# Substitutions in a nanobody against ribosomal protein uL24

Target, large ribosomal subunit protein uL24 from Spirochaetales: MQNKTTVNTKLKKNDLVMVVSGKEKGKTGRILKLDLNKGRVIVEGVNMVKKAVRRKDQNDRGGIMEIEGSIHISNVMAVDKSGKPTRLTFTLDNGKKVRTSVRTGEAL

Starting nanobody: DVQLQESGGGSVQAGGSLTLSCTASGLDPRYTSMGWYRQAPGKERELIATIFRLGLIYYKDSVQGRFIITRDNTGDNTKSTVTLQMNRLKPEDTAVYYCNTYNVRTGRETWGQGTRVTVSS

Here is the predicted structure of the unmutated complex.
């Protein structure tokens, strides 16, 4: 069985990230969804696009809504506790790997 | 401005259930995510569950399958109530639980005052 060692990210659903390039640069939000096969991410409040929403559910209003479009994962970085974008590494805390800011040395 | 009213909580024996409720007013539910955090004594505040504005739900692994978050955006689109049903409670669930809102259009975040939950063995 062949493992894909080149498709590796430390980002996870619900991480706080900052957009570090492109038209959305500087915005922050939590990751709603990751698509590692396409290298894309959906971030809450980022890349808002208008989309017609049609629902058959009687509790659904339908109509035009602003919905987060995907962006390339390379355009975001995790935000550490100091509020700044950082790369991540792993450190051990009680024998468990925890994601850690390379900028501050503290767990995310 | 968003106003949060939390209720529920209290003391229960291990294996029991509690329901927390949080009603937010002064918000647009179409653009607001809501969730629950908790903080045990001597520990950092941790995210337990989120229900995002379009219905996607997140649970922390340690509560998955025991806790159920639901949301009711009743009638007038100015109020939203989120409920956390906590089942099969363990002493490790003892903490102060905080309701949180996040508006995706403004970036504003609002926190509840906290609701104490004590689970005794």
């Amino acid at each position: 069985m062949q493992n894909k060692t080149t498709v590796n990210t430390k980002l996870k659903k619900n991480d706080l990230v900052m957009v570090v390039s492109g038209k959305e640069k500087g915005k922050t939000g939590r990751i709603l969804k990751l698509d590692l096969n396409k290298g894309r991410v959906i971030v809450e409040g980022v890349n808002m696009v208008k989309k017609a929403v049609r629902r058959k559910d009687q509790n659904d209003r339908g109509g035009i809504m602003e919905i987060e479009g995907s962006i390339h994962i390379s355009n975001v970085m995790a935000v550490d506790k100091s509020g700044k974008p950082t790369r991540l590494t792993f450190t051990l805390d009680n024998g468990k790997k925890v994601r850690t800011s390379v900028r501050t040395g503290e767990a995310l | 401005d968003v106003q949060l009213q939390e209720s529920g909580g209290g003391s229960v024996q291990a294996g029991g259930s509690l329901t927390l409720s949080c009603t937010a007013s002064g918000l647009d539910p179409r653009y607001t995510s809501m969730g629950w955090y908790r903080q045990a004594p001597g520990k950092e505040r941790e995210l337990i569950a989120t229900i995002f504005r379009l219905g996607l739900i997140y649970y922390k692994d340690s509560v998955q399958g025991r806790f159920i978050i639901t949301r009711d955006n009743t009638g007038d689109n100015t109020k939203s109530t989120v409920t956390l049903q906590m089942n099969r409670l363990k002493p490790e669930d003892t903490a102060v639980y905080y309701c949180n809102t996040y508006n995706v259009r403004t970036g504003r975040e609002t926190w509840g005052q906290g609701t104490r939950v004590t689970v005794s063995s």

The site centers on target Glu44, a loop residue contacted by all three of the nanobody's binding loops: CDR1 through Ser33, CDR2 through Phe52, and CDR3 through Tyr102 and Val104. Nearby target strands offer polar Asn14, hydrophobic Leu32, Met65 and Ile67, and acidic Glu66 and Glu68.

All structures and binding effects here are inferred by computation, not observed. Numbering is sequential along each chain rather than by an antibody scheme, and residues are the binder's unless marked as the target's. Each mutant is made from, and compared with, the baseline, the best design so far.

## Mutant 1

Q: What follows from changing valine 104 to lysine and arginine 105 to tyrosine?

A: The mutant is predicted to bind more weakly. In the baseline's CDR3, Val104 rests against target Glu44 and Arg105 forms a salt bridge with target Glu66. Tyrosine cannot keep that charge pair, a plausible cost, but the mutant has no reliable pose to inspect.

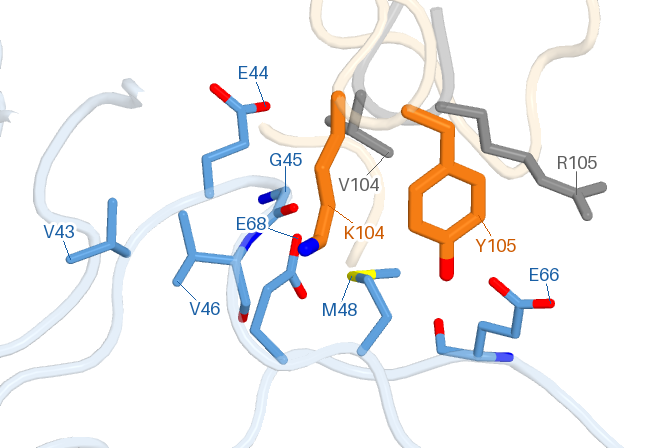
Valine 104 to lysine and arginine 105 to tyrosine, overlaid on the baseline pose near target Glu44 and Glu66, with old side chains gray, new ones orange and target residues blue. In every panel, a dashed line is a polar contact in that particular model; the discussion ignores those that don't recur across predictions.

## Mutant 2

Q: How does CDR3 take asparagine 100 to aspartate with valine 104 to isoleucine?

A: The pair scores below the baseline. Asn100 has no lasting target contact, while Val104 touches target Glu44. Added negative charge and bulk may suit this acidic site poorly, though the mutant's placement is uncertain.

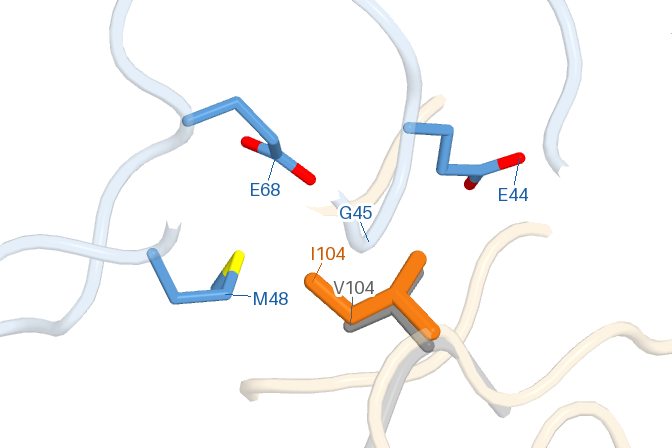
Valine 104 to isoleucine, overlaid on the baseline pose near target Glu44 and Gly45.

## Mutant 3

Q: What about serine 33 to arginine with arginine 53 to phenylalanine?

A: This is computed to be unfavorable. Ser33 hydrogen-bonds to target Glu44, and Arg53 in CDR2 bonds to the backbone of target Glu66 and pairs with target Glu68. A phenyl ring can do neither of arginine's jobs, but no dependable pose emerges and either substitution could be responsible.

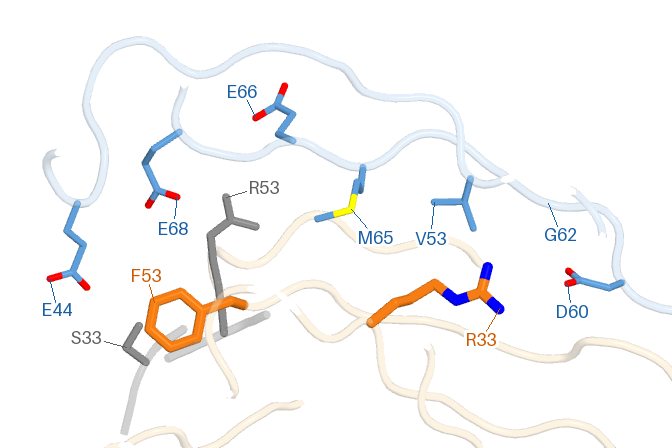
Serine 33 to arginine and arginine 53 to phenylalanine, with target Glu44, Glu66 and Glu68.

## Mutant 4

Q: What comes of leucine 56 to glutamine with tyrosine 102 to arginine?

A: The mutant is predicted to bind much more tightly, and both substitutions enter the baseline. Tyr102 lies against target Glu44, whereas Arg102 hydrogen-bonds to the side chain and backbone of target Thr28. In CDR2, Gln56 only grazes target Leu32, where leucine packs. Elsewhere, Leu47 and Phe52 gain contact with target Arg30, and Thr50 bonds to target Asn14. Arginine's reach and hydrogen-bond donors offer an explanation, but neither substitution is tested alone.

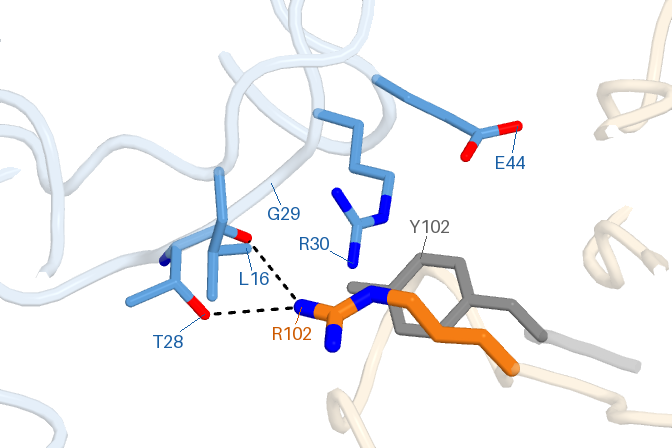
Tyrosine 102 to arginine, with target Thr28, Arg30 and Glu44.

## Mutant 5

Q: How does phenylalanine 52 to histidine fare?

A: It scores below the baseline. Phe52 lies across target Arg30, Leu32 and Glu44. Histidine adds a hydrogen bond to target Glu44 but leaves target Arg30, and the bonds from Thr50 to target Asn14 and from the Arg53 backbone to target Glu44 disappear. The new polar contact apparently cannot repay those losses.

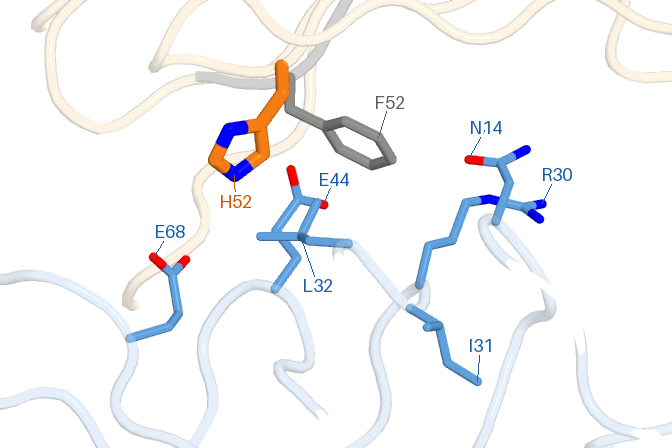
Phenylalanine 52 to histidine, with target Arg30, Leu32 and Glu44.

## Mutant 6

Q: What is the effect of tyrosine 58 to tryptophan in CDR2?

A: It is computed to be favorable and is carried forward. Tyrosine contacts target Asn14, while tryptophan spans target Lys13 as well, probably because its ring system is broader. Arg53 and Leu54 also gain packing against target Glu44 and Met65, respectively, although Leu47 leaves target Arg30.

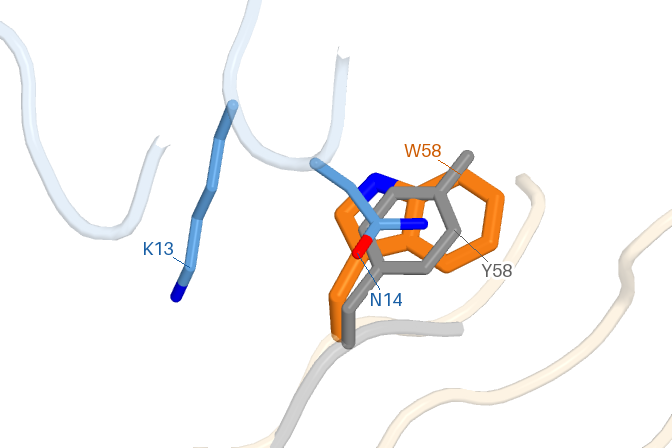
Tyrosine 58 to tryptophan, with target Lys13 and Asn14.

## Mutant 7

Q: What happens with serine 33 to lysine and phenylalanine 52 to tyrosine?

A: Predicted binding is much weaker. In the baseline, both residues meet target Glu44, and Phe52 also covers target Asn14, Arg30 and Leu32. The mutant cannot be placed with confidence. Lysine complements glutamate in charge but may be too long for serine's space.

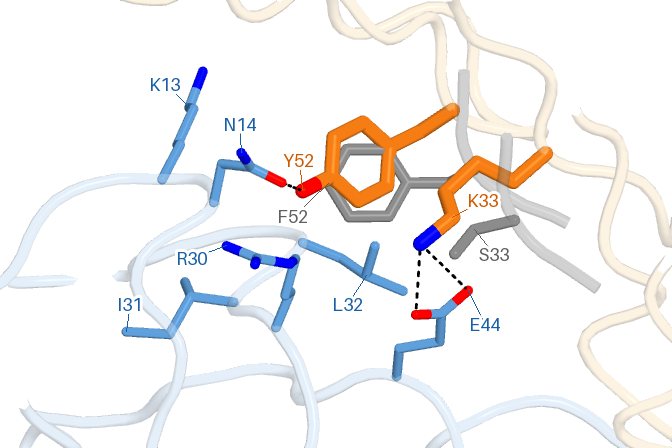
Serine 33 to lysine and phenylalanine 52 to tyrosine, with target Arg30, Leu32 and Glu44.

## Mutant 8

Q: How does phenylalanine 52 to asparagine compare?

A: It scores far below the baseline. Asparagine merely brushes target Leu32 and Glu44, giving up the ring's contacts with target Asn14 and Arg30. Arg53 also loses its hold on target Glu44, and Tyr31 on target Met48. A small amide seems unable to fill the space.

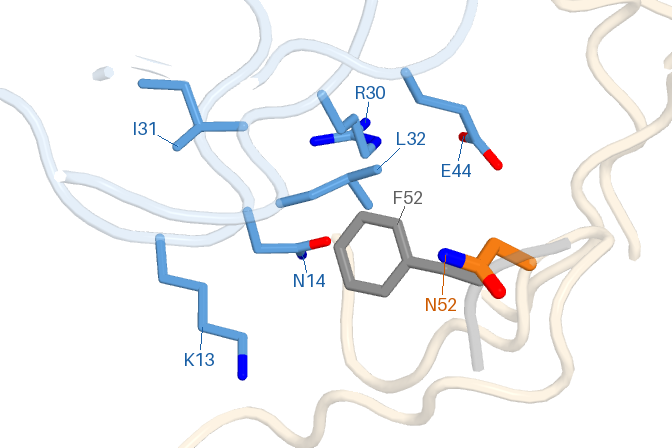
Phenylalanine 52 to asparagine, with target Asn14, Arg30, Leu32 and Glu44.

## Mutant 9

Q: What about phenylalanine 52 to valine?

A: This is computed to be strongly unfavorable. Valine keeps contact with target Leu32 and Glu44 but misses target Asn14 and Arg30, and the nanobody shifts. Hydrophobicity alone appears insufficient without a ring's reach and flat face.

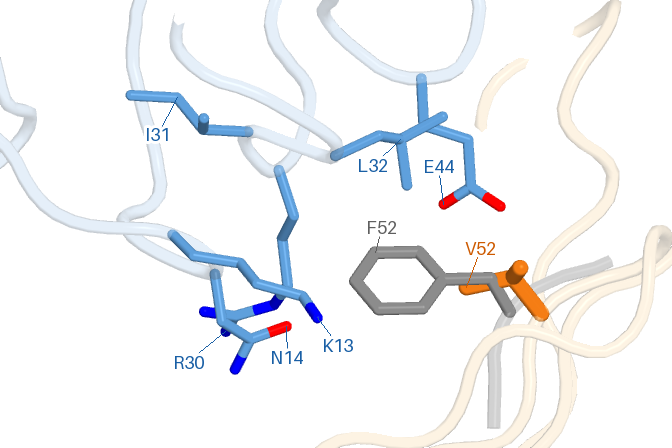
Phenylalanine 52 to valine, with target Asn14, Arg30, Leu32 and Glu44.

## Mutant 10

Q: What does phenylalanine 52 to tryptophan do?

A: The mutant is predicted to bind far more weakly. Tryptophan retains phenylalanine's partners except target Arg30, and hydrogen bonds vanish from framework Tyr37 to target Arg30 and from Thr50 to target Asn14. Gains elsewhere, including a salt bridge from Arg102 to target Glu44, do not compensate. The larger ring may displace its neighbors.

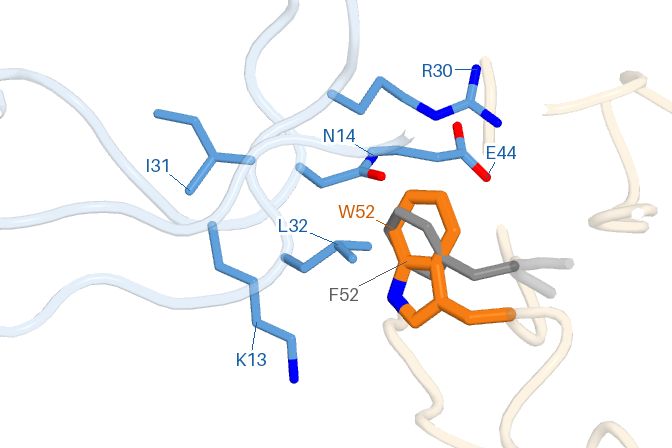
Phenylalanine 52 to tryptophan, with target Asn14, Arg30, Leu32 and Glu44.

## Mutant 11

Q: What results from arginine 53 to serine with valine 104 to phenylalanine?

A: The pair scores far below the baseline. Ser53 hydrogen-bonds to target Glu44 but lacks arginine's links to target Glu66 and Glu68, and Ser33 loses its bond to target Glu44. Phe104 touches target Glu44 and Gly45 just as valine does. The contacts point toward the missing arginine, although bulk at 104 may contribute.

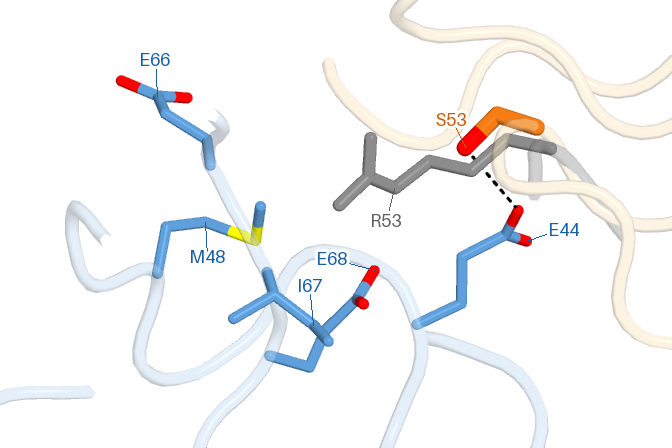
Arginine 53 to serine, with target Glu44, Glu66 and Glu68.

## Mutant 12

Q: How does serine 33 to histidine fare by itself?

A: It is computed to be highly unfavorable. Serine's hydroxyl bonds to target Glu44, and with histidine there is no trustworthy pose. This lone substitution suggests that the position needs a small side chain, consistent with the arginine and lysine mutants.

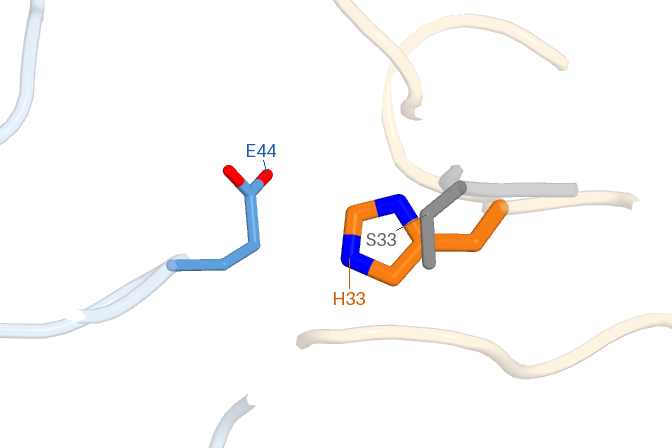
Serine 33 to histidine, with target Glu44.

## Mutant 13

Q: What follows from tyrosine 31 to phenylalanine with phenylalanine 52 to tyrosine?

A: Weaker binding is predicted. In CDR1, Phe31 trades tyrosine's hydrogen bond to target Glu66 for simple packing and leaves target Met48. Tyr52 keeps contact with target Arg30, Leu32 and Glu44 and bonds to target Asn14, while Thr50 loses its bond there. Either hydroxyl change could carry the cost.

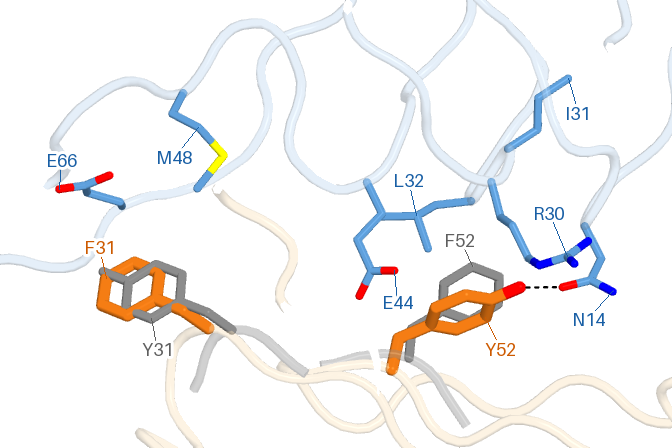
Tyrosine 31 to phenylalanine and phenylalanine 52 to tyrosine, with target Asn14, Met48 and Glu66.

## Mutant 14

Q: How does CDR2 take threonine 50 to glutamate?

A: The mutant scores far below the baseline. Threonine's hydrogen bond to target Asn14 gives way to a carboxylate near target Glu44, where like charges probably repel. The Arg53 backbone also loses its bond to that target glutamate.

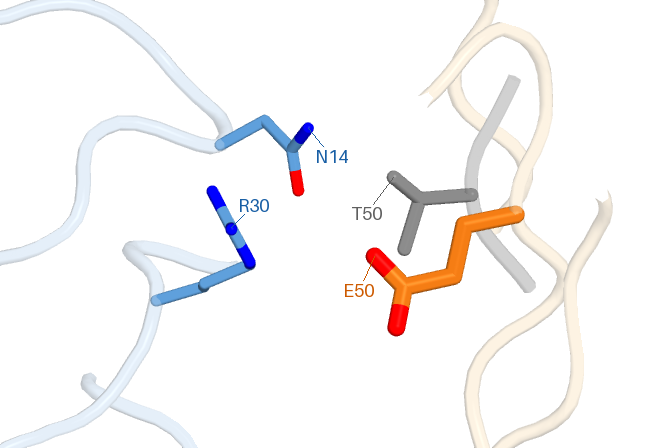
Threonine 50 to glutamate, with target Asn14 and Arg30.

## Mutant 15

Q: What about serine 33 to phenylalanine with arginine 53 to serine?

A: The combination is predicted to bind much more weakly. It removes both the hydroxyl that bonds to target Glu44 and the charge that pairs with target Glu68. No convincing pose is found, so the new contacts are unknown, but the result agrees with earlier mutants at both positions.

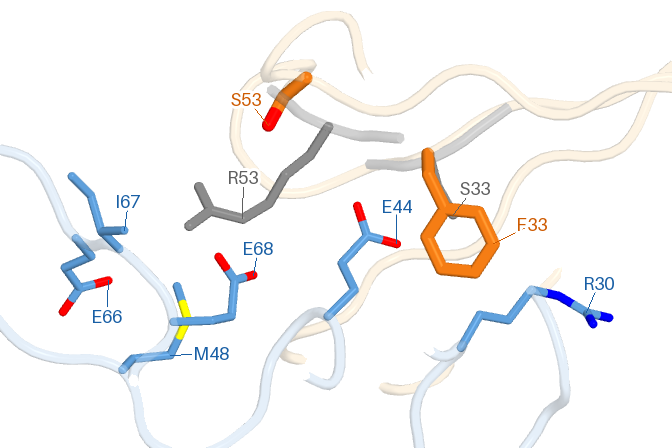
Serine 33 to phenylalanine and arginine 53 to serine, overlaid on the baseline pose near target Glu44, Glu66 and Glu68.

## Mutant 16

Q: What comes of tryptophan 58 to phenylalanine with arginine 102 to histidine?

A: Together they are computed to be strongly unfavorable. Phe58 keeps contact with target Asn14 but not target Lys13. His102 lacks arginine's bonds to target Thr28 and only skims target Glu44. Both side chains seem to fall short, though their shares of the loss cannot be separated.

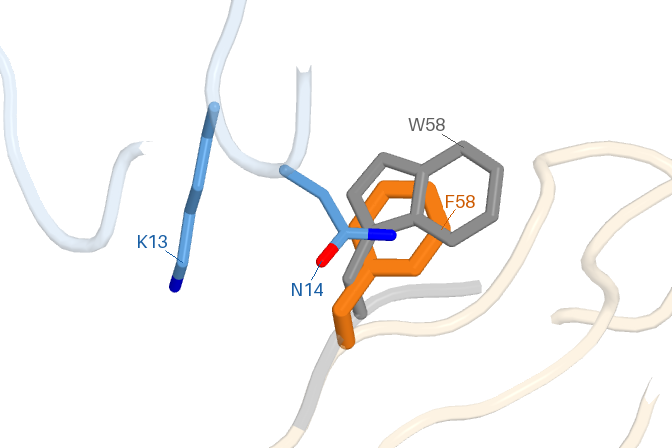
Tryptophan 58 to phenylalanine, with target Lys13 and Asn14.

## Mutant 17

Q: What happens with tyrosine 31 to aspartate and isoleucine 57 to threonine?

A: The mutant scores above the baseline and replaces it. Asp31 has no persistent contact, giving up tyrosine's interactions with target Met48 and Glu66. In CDR2, Ile57 hardly reaches target Lys13, whereas Thr57 hydrogen-bonds to it through its own backbone. That bond may help, but the contacts do not fully explain the gain.

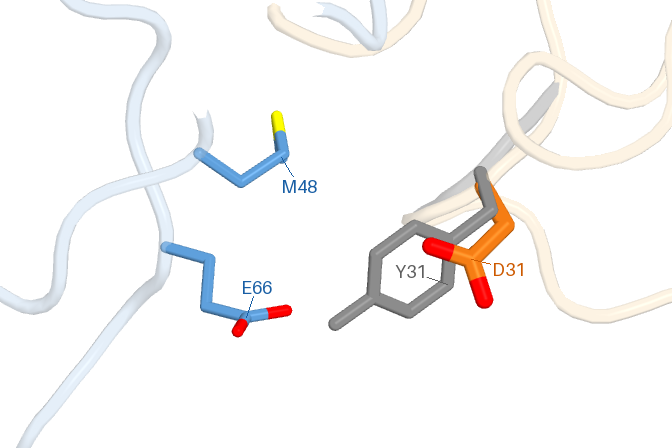
Tyrosine 31 to aspartate, with target Met48 and Glu66.

## Mutant 18

Q: What is the effect of threonine 57 to leucine?

A: Predicted binding is essentially unchanged, and Thr57 stays. Leucine keeps the backbone bond to target Lys13, which needs no side-chain hydroxyl. The binder's framework Glu44 comes near target Glu106, with no evident net penalty from the like charges.

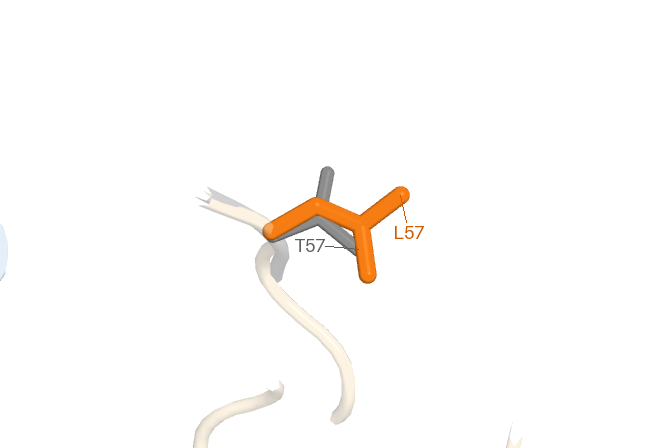
Threonine 57 to leucine, with no target residue near enough to draw.

## Mutant 19

Q: How does threonine 57 to valine compare?

A: It scores about level with the baseline, which is retained. Valine resembles threonine in shape, but the backbone bond to target Lys13 fades to a glancing contact. That bond therefore seems to contribute little.

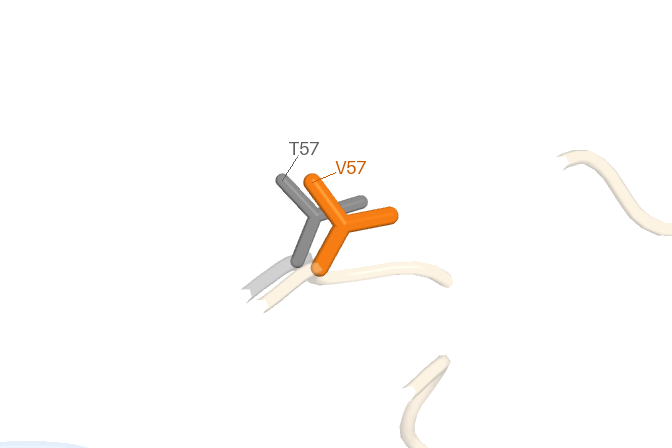
Threonine 57 to valine, with no target residue near enough to draw.

## What the target wants from a binder

The best design is mutant 17: DVQLQESGGGSVQAGGSLTLSCTASGLDPRDTSMGWYRQAPGKERELIATIFRLGQTWYKDSVQGRFIITRDNTGDNTKSTVTLQMNRLKPEDTAVYYCNTRNVRTGRETWGQGTRVTVSS

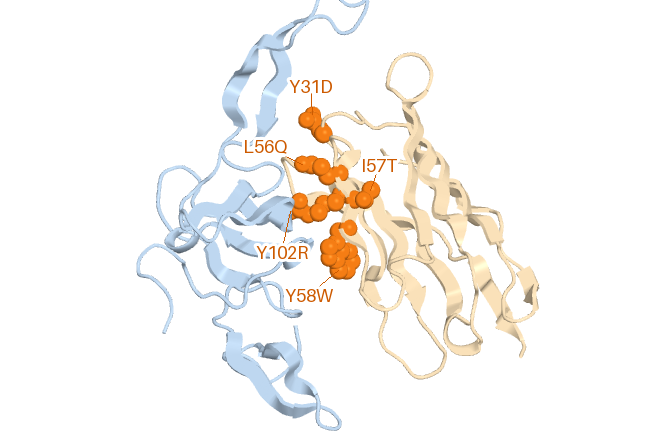
The final complex, with the target pale blue, the binder pale orange and side chains that differ from the start as orange spheres.

This design carries Asp31, Gln56, Thr57, Trp58 and Arg102. Its interface is modelled with confidence, and it is predicted to bind far more tightly than the starting nanobody.

Around target Glu44, the predictions favor a small hydrogen-bonding Ser33 and a medium-sized, flat, nonpolar Phe52, which also covers target Asn14, Arg30 and Leu32. They favor neutral, polar Thr50 beside target Asn14 and broad Trp58 across target Lys13 and Asn14.

They also favor long, positive side chains: Arg53 for target Glu68, Arg105 for target Glu66 and Arg102 for hydrogen bonds to target Thr28, although this evidence comes from paired substitutions. Completing the modelled interface, Leu54 meets target Met65, Val104 meets target Glu44 and Gly45, Tyr37 bonds to target Arg30, and binder Glu44 pairs with target Lys81.

Position 57 accepts threonine, leucine or valine about equally. The predictions argue against bulk at 33, negative charge at 50, smaller, larger or more polar replacements at 52, and giving up the interface arginines.